# Side-chain replacements in a nanobody against a TfoX-like protein

The starting design was a 115-residue nanobody (VHH), modelled against a helical face of a TfoX-like protein from Roseobacteraceae. All structures and binding outcomes here were computed, and none was measured.

Target sequence: MALGDSDIAFALELFEPLGDLTTRRMFGGMAIYHQGVIFALLRSDATLLLKAEGDFRARLEADGWDRWTHTRKNGTETSMPYYIIPSEVLDDPESASDLARASLDSR

Starting nanobody: QVQLQESGGGLVQAGGSLRLSCAVSGITFSSAIMYWYRQAPGKQRELVAIILKLGTTLYADSAKGRFTISRDNTKNTVYLQMDNLKPEDTAVYYCNAEEGRVQYWGQGTQVTVSS

A model of the two together, with the target as the first chain:
């Protein structure tokens, strides 16, 4: 399923208070950057993911956020340092922007 | 009652410029995401440009470097400046406003680019 225009606009609007946003279209999805640093991914199914490392990652896992995994052809799973943004955060742009700043600071 | 009124279309020679305007009423314009779309005869409607609440812009590949979307929240108006127009830009151009995940469409304005 290809991303819709409204899905892209919604994801960027959620983070617009950070300012200085750029994107890179990937085939089917979109990476989101602040000042050249990636902090979020929008998957082709419109799932919005937040990059998290270090202590911030541990916080998200303790809060029950689901980590992005995919299965390779050989059956092994590869875990990506990206976490599915919960719906309650998607409904709260201030919280989403604060978490995006935390993601950027964890780098 | 939400109204979107496009204007500024017309006939222009290739290489020329046009500025489209879309005046919006019936919503809180400063809270709306604004879009320009176009549709040529026999083709699917395609995105041209997006401008977010705080002025962040996105462009379709076909528009990059030639078209500029802008907004004036004091006039409740979104603009599309179109430069270096080509015959393939010939289409009906539509303004779209999105407020609260609801989309509202204008009636469109015809742009015809002659060679």

Numbering runs sequentially along each chain, with no antibody scheme. At one end of the site, nanobody Y35 (CDR1) and the framework residues Y37 and L47 surrounded target D5, with Y37 hydrogen-bonding to it. In CDR3, E98 hydrogen-bonded to target S6 and R101 rested on target F10.

In the middle, nanobody I33 lay against target A9 and E13, L52 spanned target A9, L12, E13 and E16, and L58 touched target L12. At the far end, the CDR2 stretch from K53 to T56 made backbone hydrogen bonds to target E16, and K53 formed a salt bridge with target E13.

Each design was built on the best one so far, the incumbent, and compared with it. Replacements were carried forward only if their design became the new incumbent.

## Design 1: L54F+G55P

In CDR2, L54 and G55 both made backbone hydrogen bonds to target E16, and L54 also leaned on it. The pair of replacements was predicted to diminish binding sharply.

F54 still touched E16, but P55 only grazed it, and the backbone bonds from positions 54, 55 and 56 were gone. Proline has no amide hydrogen to donate and restricts the backbone, so it probably disturbed the loop, although F54 may have contributed.

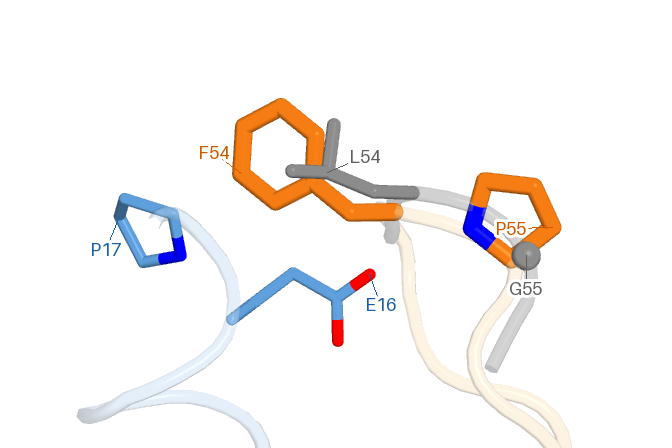
L54F+G55P beside target E16 and P17, with old side chains in gray, new ones in orange and target residues in blue. Dashes in these pictures mark polar contacts in a single prediction; a bond that most other predictions lack is treated as absent in the text.

## Design 2: Y35F+E98Q

Y35 in CDR1 lay against target D5, and E98 in CDR3 hydrogen-bonded to target S6. Together, these replacements were predicted to diminish binding.

F35 kept D5 and reached target A9, while Q98 touched S6 without the hydrogen bond. A neutral amide is a weaker acceptor than a carboxylate, which may explain the result, but the tyrosine's hydroxyl was removed at the same time.

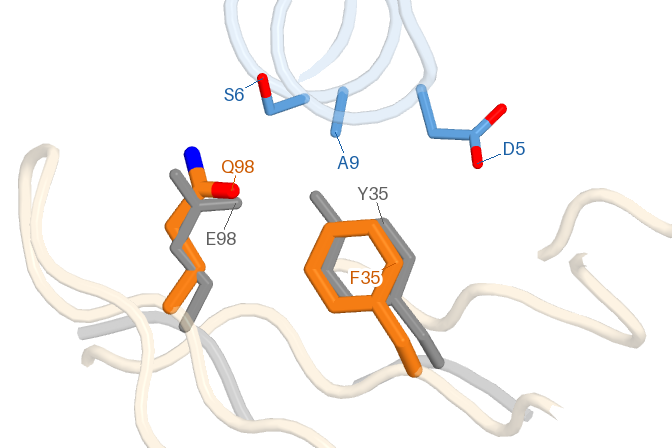
Y35F+E98Q with target D5, S6 and A9.

## Design 3: L54R+R101G

L54 had its contact and backbone bond with target E16, and R101 in CDR3 covered target F10. The prediction was for diminished binding.

R54 touched E16 but lost the backbone bond and formed no salt bridge, despite the opposite charges. G101 had no lasting target contact, and the salt bridge from nanobody K53 to target E13 disappeared. A shifted CDR2, the missing cover on F10, or both could have been responsible.

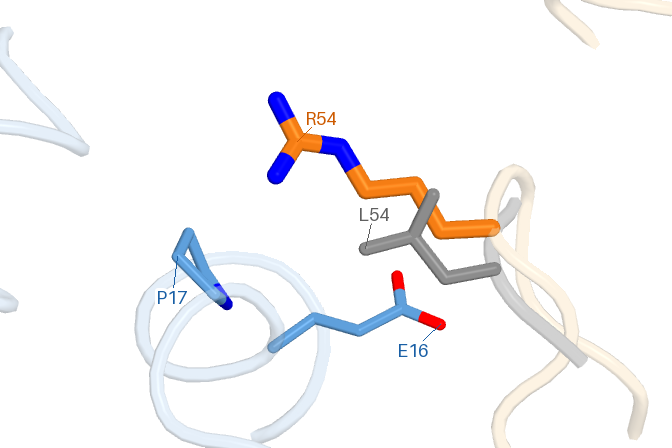
L54R beside target E16 and P17.

## Design 4: L54V

Here only L54, which leaned on target E16 and bonded to it through the backbone, was changed. Valine was predicted to diminish binding greatly.

V54 still touched E16, but positions 54, 55 and 56 all lost their hydrogen bonds to it. Valine branches right beside the backbone and may have disfavored the loop shape that those bonds required.

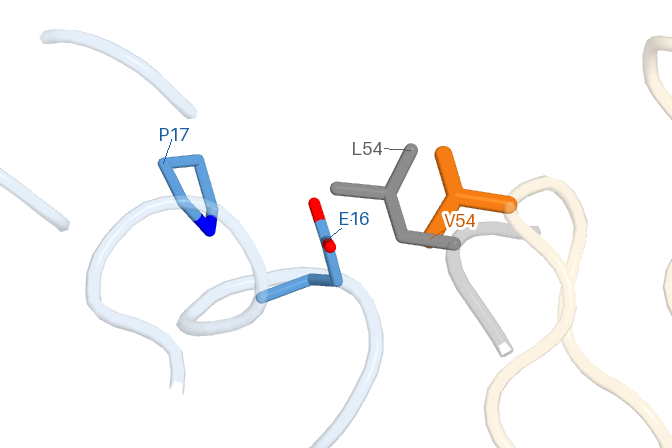
L54V next to target E16 and P17.

## Design 5: L54M+G55N

L54 and G55, both backbone partners of target E16, were replaced together. This combination was predicted to boost binding, and it became the incumbent.

Both backbone bonds survived, and M54 touched target P17 as well as E16. Flexible, unbranched methionine plausibly added nonpolar contact without straining the loop, while asparagine tolerates many turn conformations usually taken by glycine. Their shares of the gain could not be separated. It came even though nanobody K53 lost its close contact and salt bridge with target E13.

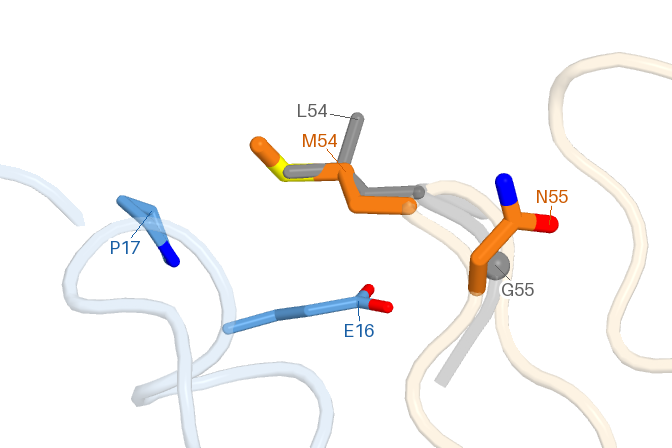
L54M+G55N with target E16 and P17.

## Design 6: T56E

T56 in CDR2 lay against target E16 and hydrogen-bonded to it through both backbone and side chain. With glutamate there, binding was predicted to diminish steeply.

The nanobody could no longer be placed reliably on the target. The likely cause was that a hydroxyl able to donate to E16 had become a negative charge that would repel it.

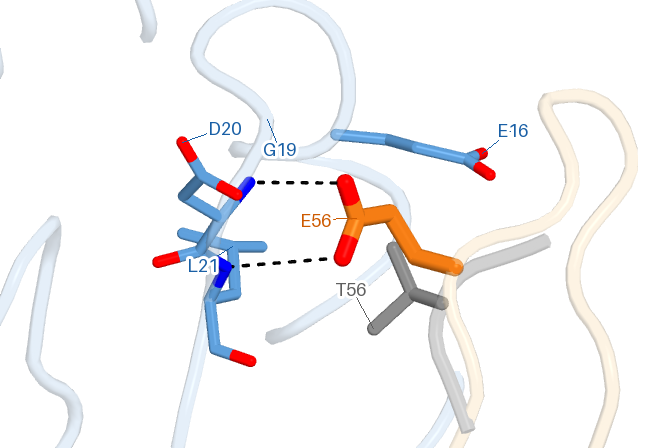
T56E among target E16, G19, D20 and L21.

## Design 7: L52N+Q103L

L52 in CDR2 rested on target L12, E13 and E16, whereas Q103 in CDR3 only brushed target S6. A large predicted drop in binding followed.

No trustworthy binding arrangement emerged. Putting a polar amide in place of the central leucine seemed the likelier cause, since Q103 had so little contact, but neither replacement was tested alone.

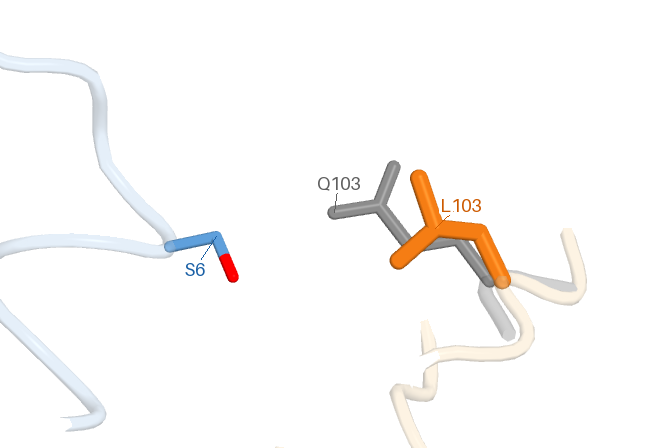
Q103L near target S6, with the variant overlaid on the earlier design's pose.

## Design 8: E98P

In the incumbent, E98 hydrogen-bonded to target S6 and also touched target F10. Proline was predicted to diminish binding severely.

P98 made no stable target contact, and nanobody Y35 and Y37 lost their close packing against target D5. Besides removing a hydrogen-bond acceptor, proline may have reshaped the base of CDR3 and loosened this end of the interface.

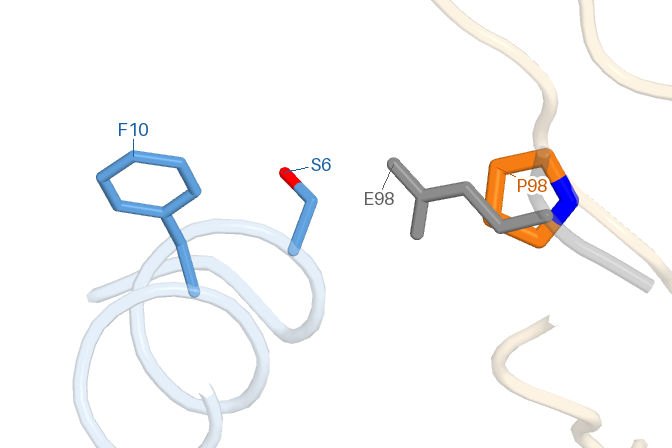
E98P with target S6 and F10.

## Design 9: L52Y

L52 sat against target L12, E13 and E16 in the middle of the site. Exchanging it for tyrosine was predicted to diminish binding substantially.

The complex had no dependable geometry from which to read contacts. A long, rigid aromatic side chain probably did not fit where leucine had met the helix.

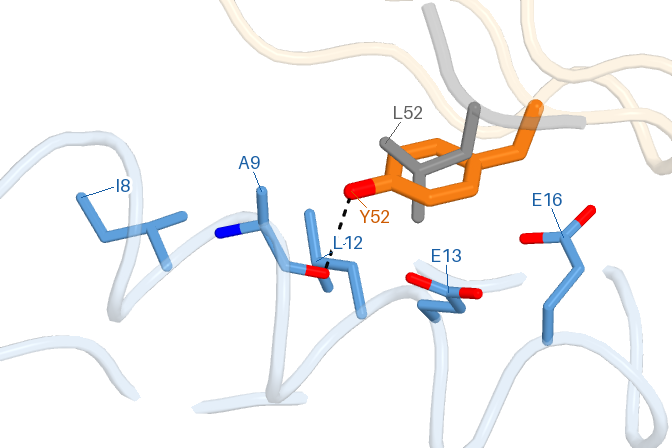
L52Y amid target I8, A9, L12, E13 and E16.

## Design 10: K53S+M54N

K53 was by now only lightly in contact with target E13 and E16, while M54 touched target E16 and P17 and made a backbone bond to E16. Predicted binding was much diminished by the pair.

The nanobody's position became uncertain. Short, polar asparagine would be a poor substitute for methionine against the proline ring, though this design could not distinguish that effect from the loss of lysine.

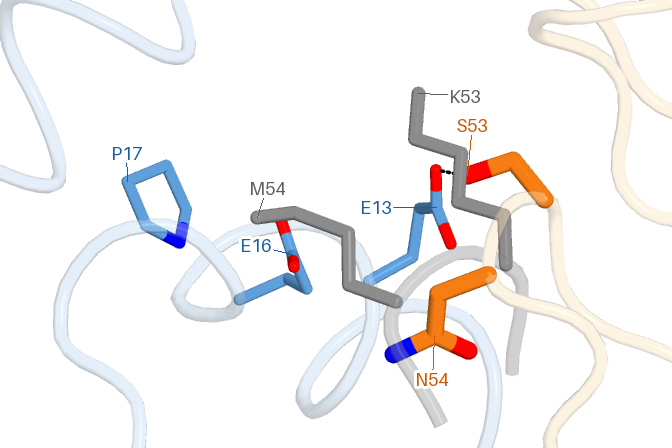
K53S+M54N with target E13, E16 and P17.

## Design 11: Y35Q+T56E

Y35 lay against target D5, and T56 hydrogen-bonded to target E16 at the opposite end of the site. These replacements were predicted to diminish binding heavily.

No convincing placement was found. T56E had done the same on its own in design 6, so charge repulsion could account for the result, and little could be learned about Y35Q.

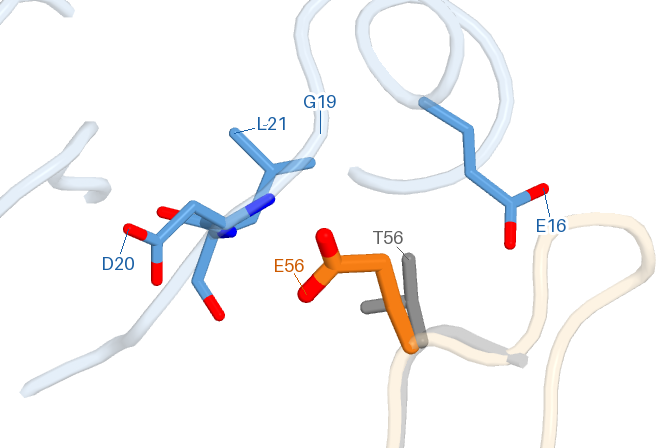
T56E near target E16, G19, D20 and L21, with the variant superimposed on the earlier design's pose.

## Design 12: L52F

L52, the contact for target L12, E13 and E16, was changed to another fully nonpolar residue. Phenylalanine was predicted to diminish binding by a wide margin.

Again the complex was poorly defined. Tyrosine's hydroxyl therefore could not have been the whole problem in design 9. Taken with the asparagine design, this suggested that the position needed leucine's size and shape as well as its hydrophobicity.

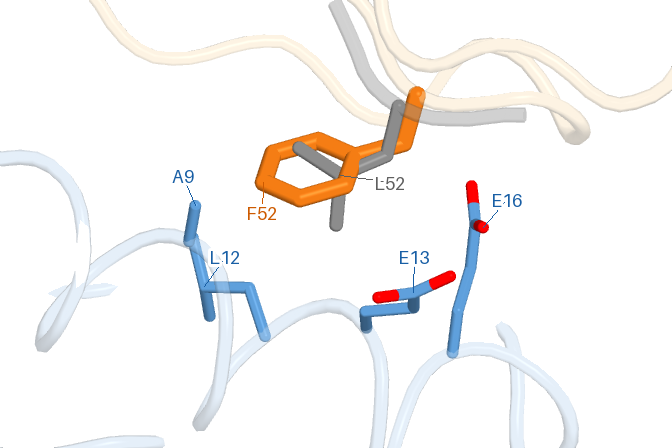
L52F against target A9, L12, E13 and E16.

## Design 13: K53N+R101V

K53 skimmed target E13 and E16, and R101 rested on target F10. The double replacement was predicted to diminish binding strongly.

The nanobody found no reliable position. Valine may have been too short to reach F10, and K53's faint contacts offered little explanation. Both replacements also removed a positive charge facing an acidic helix, so the cause stayed unresolved.

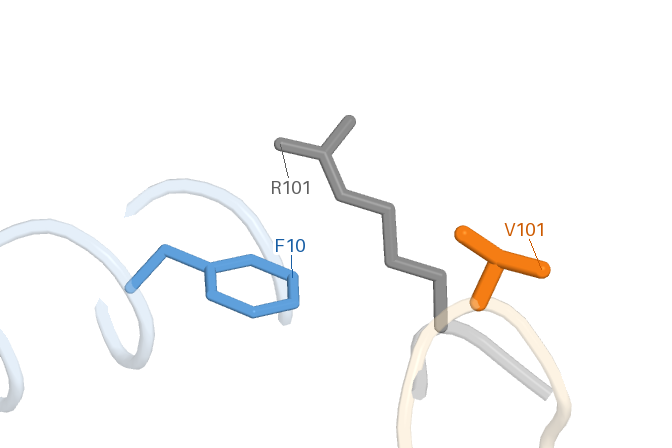
R101V beside target F10, with the variant laid over the earlier design's pose.

## Design 14: I33R

I33 in CDR1 made nonpolar contact with target A9 and E13. Arginine was predicted to boost binding, and this design took over as the incumbent.

R33 kept both contacts, reached target F10 and formed a salt bridge with E13. Nanobody Y35 also gained contact with A9, and K53 settled back against E13. Arginine probably suited the spot because its aliphatic stem could do the isoleucine's job while its tip paired with an acid left without a salt bridge since design 5.

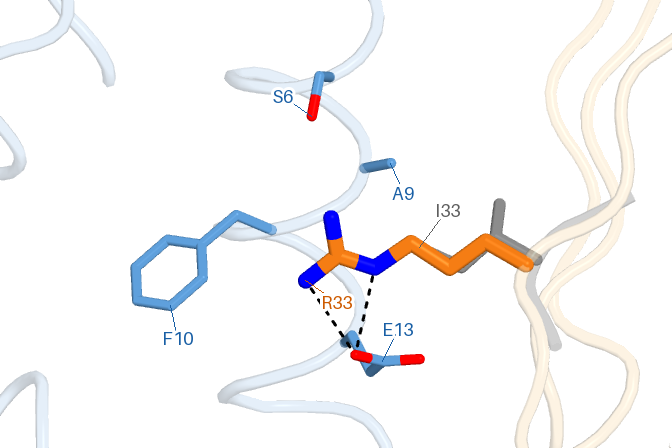
I33R with target S6, A9, F10 and E13.

## Design 15: T56R

T56 held target E16 through close contact and hydrogen bonds. A positive charge here was predicted to diminish binding drastically.

No credible arrangement remained, even though arginine complemented the charge of E16. Since long side chains of both signs had fared badly, the position apparently favored a compact hydroxyl, and repulsion was probably only part of the story for T56E.

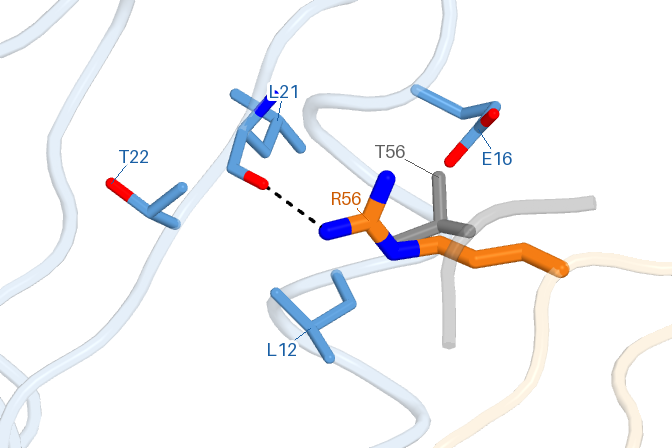
T56R among target L12, E16, L21 and T22.

## Design 16: I50V

I50 in CDR2 made only glancing contact with target D5. Shortening it by one carbon was predicted to diminish binding.

V50 had no persistent target contact. So small a change in contacts hardly explained the result, though isoleucine may have supported neighboring interface side chains.

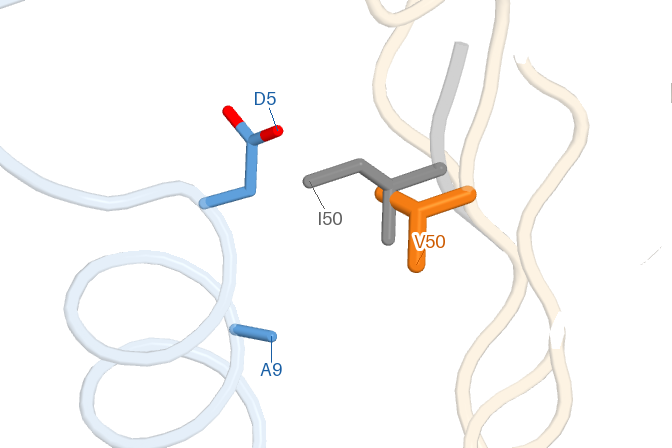
I50V near target D5 and A9.

## Design 17: E98I

E98 supplied the hydrogen bond to target S6. With isoleucine in its place, the prediction was for greatly diminished binding.

The binding geometry became unreliable. Isoleucine cannot accept a side-chain hydrogen bond, and the glutamine and proline designs had lost that bond too, which pointed to a preference for the carboxylate.

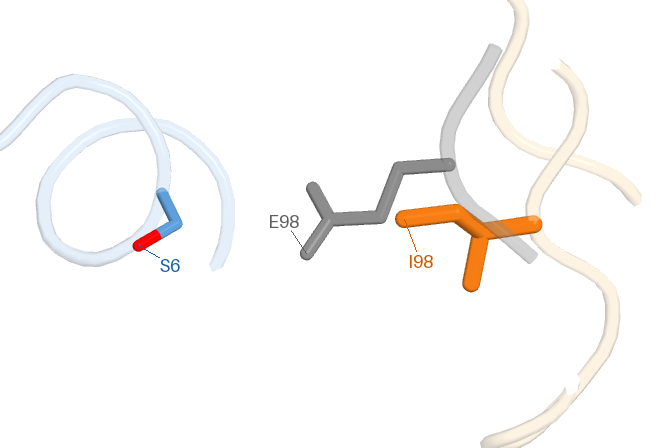
E98I beside target S6.

## Design 18: M54N

M54, which touched target E16 and P17 and made a backbone bond to E16, was now replaced alone. Asparagine was predicted to diminish binding sharply.

The nanobody could not be positioned with confidence, so this replacement might have been enough to explain design 10. Across the variants at position 54, a flexible, nonpolar, non-aromatic side chain without branching next to the backbone seemed best at preserving the loop's hold on E16.

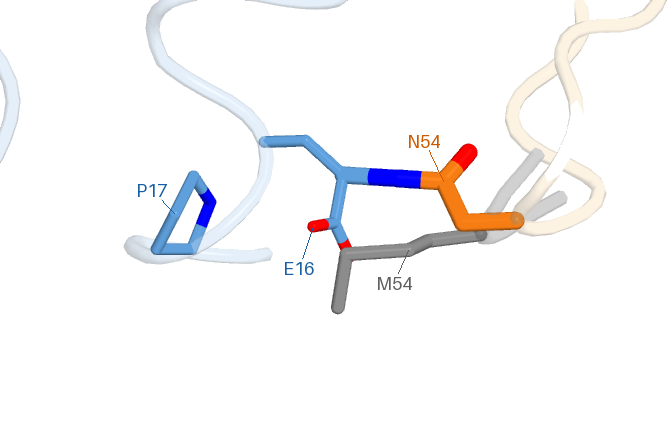
M54N next to target E16 and P17.

## Design 19: R33I+T57K

R33 touched target A9, F10 and E13 and formed a salt bridge with E13, while T57 in CDR2 had no regular target contact. The two replacements were predicted to diminish binding.

I33 kept A9 and E13 but lost F10 and the salt bridge, and nanobody K53 drew away from E13. K57 gained no steady contact. This mirrored design 14, so the reversal at position 33 was the probable cause, although an effect of T57K could not be excluded.

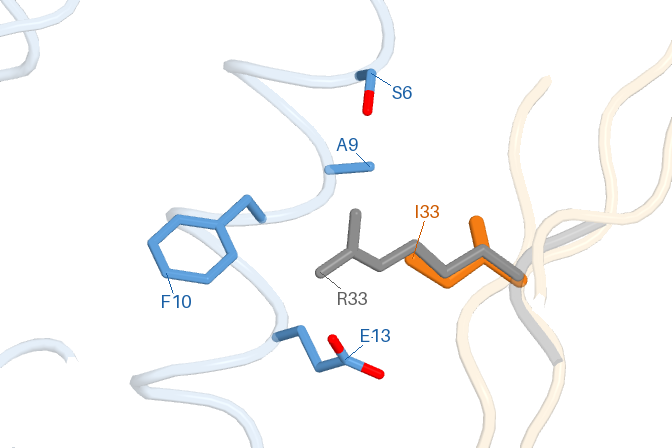
R33I with target S6, A9, F10 and E13.

## The best design and what the target wanted

The best overall was design 14, carrying I33R+L54M+G55N. It was predicted to bind far better than the starting nanobody, with a confidently modelled interface.

Final nanobody: QVQLQESGGGLVQAGGSLRLSCAVSGITFSSARMYWYRQAPGKQRELVAIILKMNTTLYADSAKGRFTISRDNTKNTVYLQMDNLKPEDTAVYYCNAEEGRVQYWGQGTQVTVSS

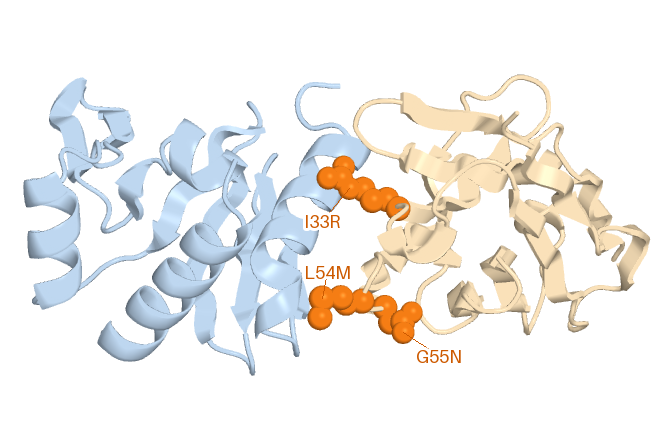
The whole final complex, with the target in pale blue, the nanobody in pale orange and the side chains that differ from the start as orange spheres.

The predictions favored a CDR2 loop that kept its backbone hydrogen bonds to target E16. That meant a compact threonine at nanobody position 56 and a flexible nonpolar residue at 54, with methionine reaching target P17 when paired with N55. In the middle of the helix, they favored leucine at 52 against target A9, L12, E13 and E16, and arginine at 33 to combine packing with a salt bridge to E13.

At the other end, they favored glutamate at 98 as the acceptor for target S6, and isoleucine over valine at 50. Nanobody Y35, Y37 and L47 stayed around target D5, and L58 lay on target L12 and M30, but none of these was tested alone. K53 and R101 were also changed only in pairs, each time with diminished predicted binding.

The predictions argued against aromatics at 52, long charged residues at 56, valine or asparagine at 54, and proline or isoleucine at 98. Asparagine at 52, proline at 55 and phenylalanine or arginine at 54 were suspect on the evidence of paired replacements. On this acidic helix, an added positive charge was favored only at position 33, where it could reach its partner while keeping the existing contacts.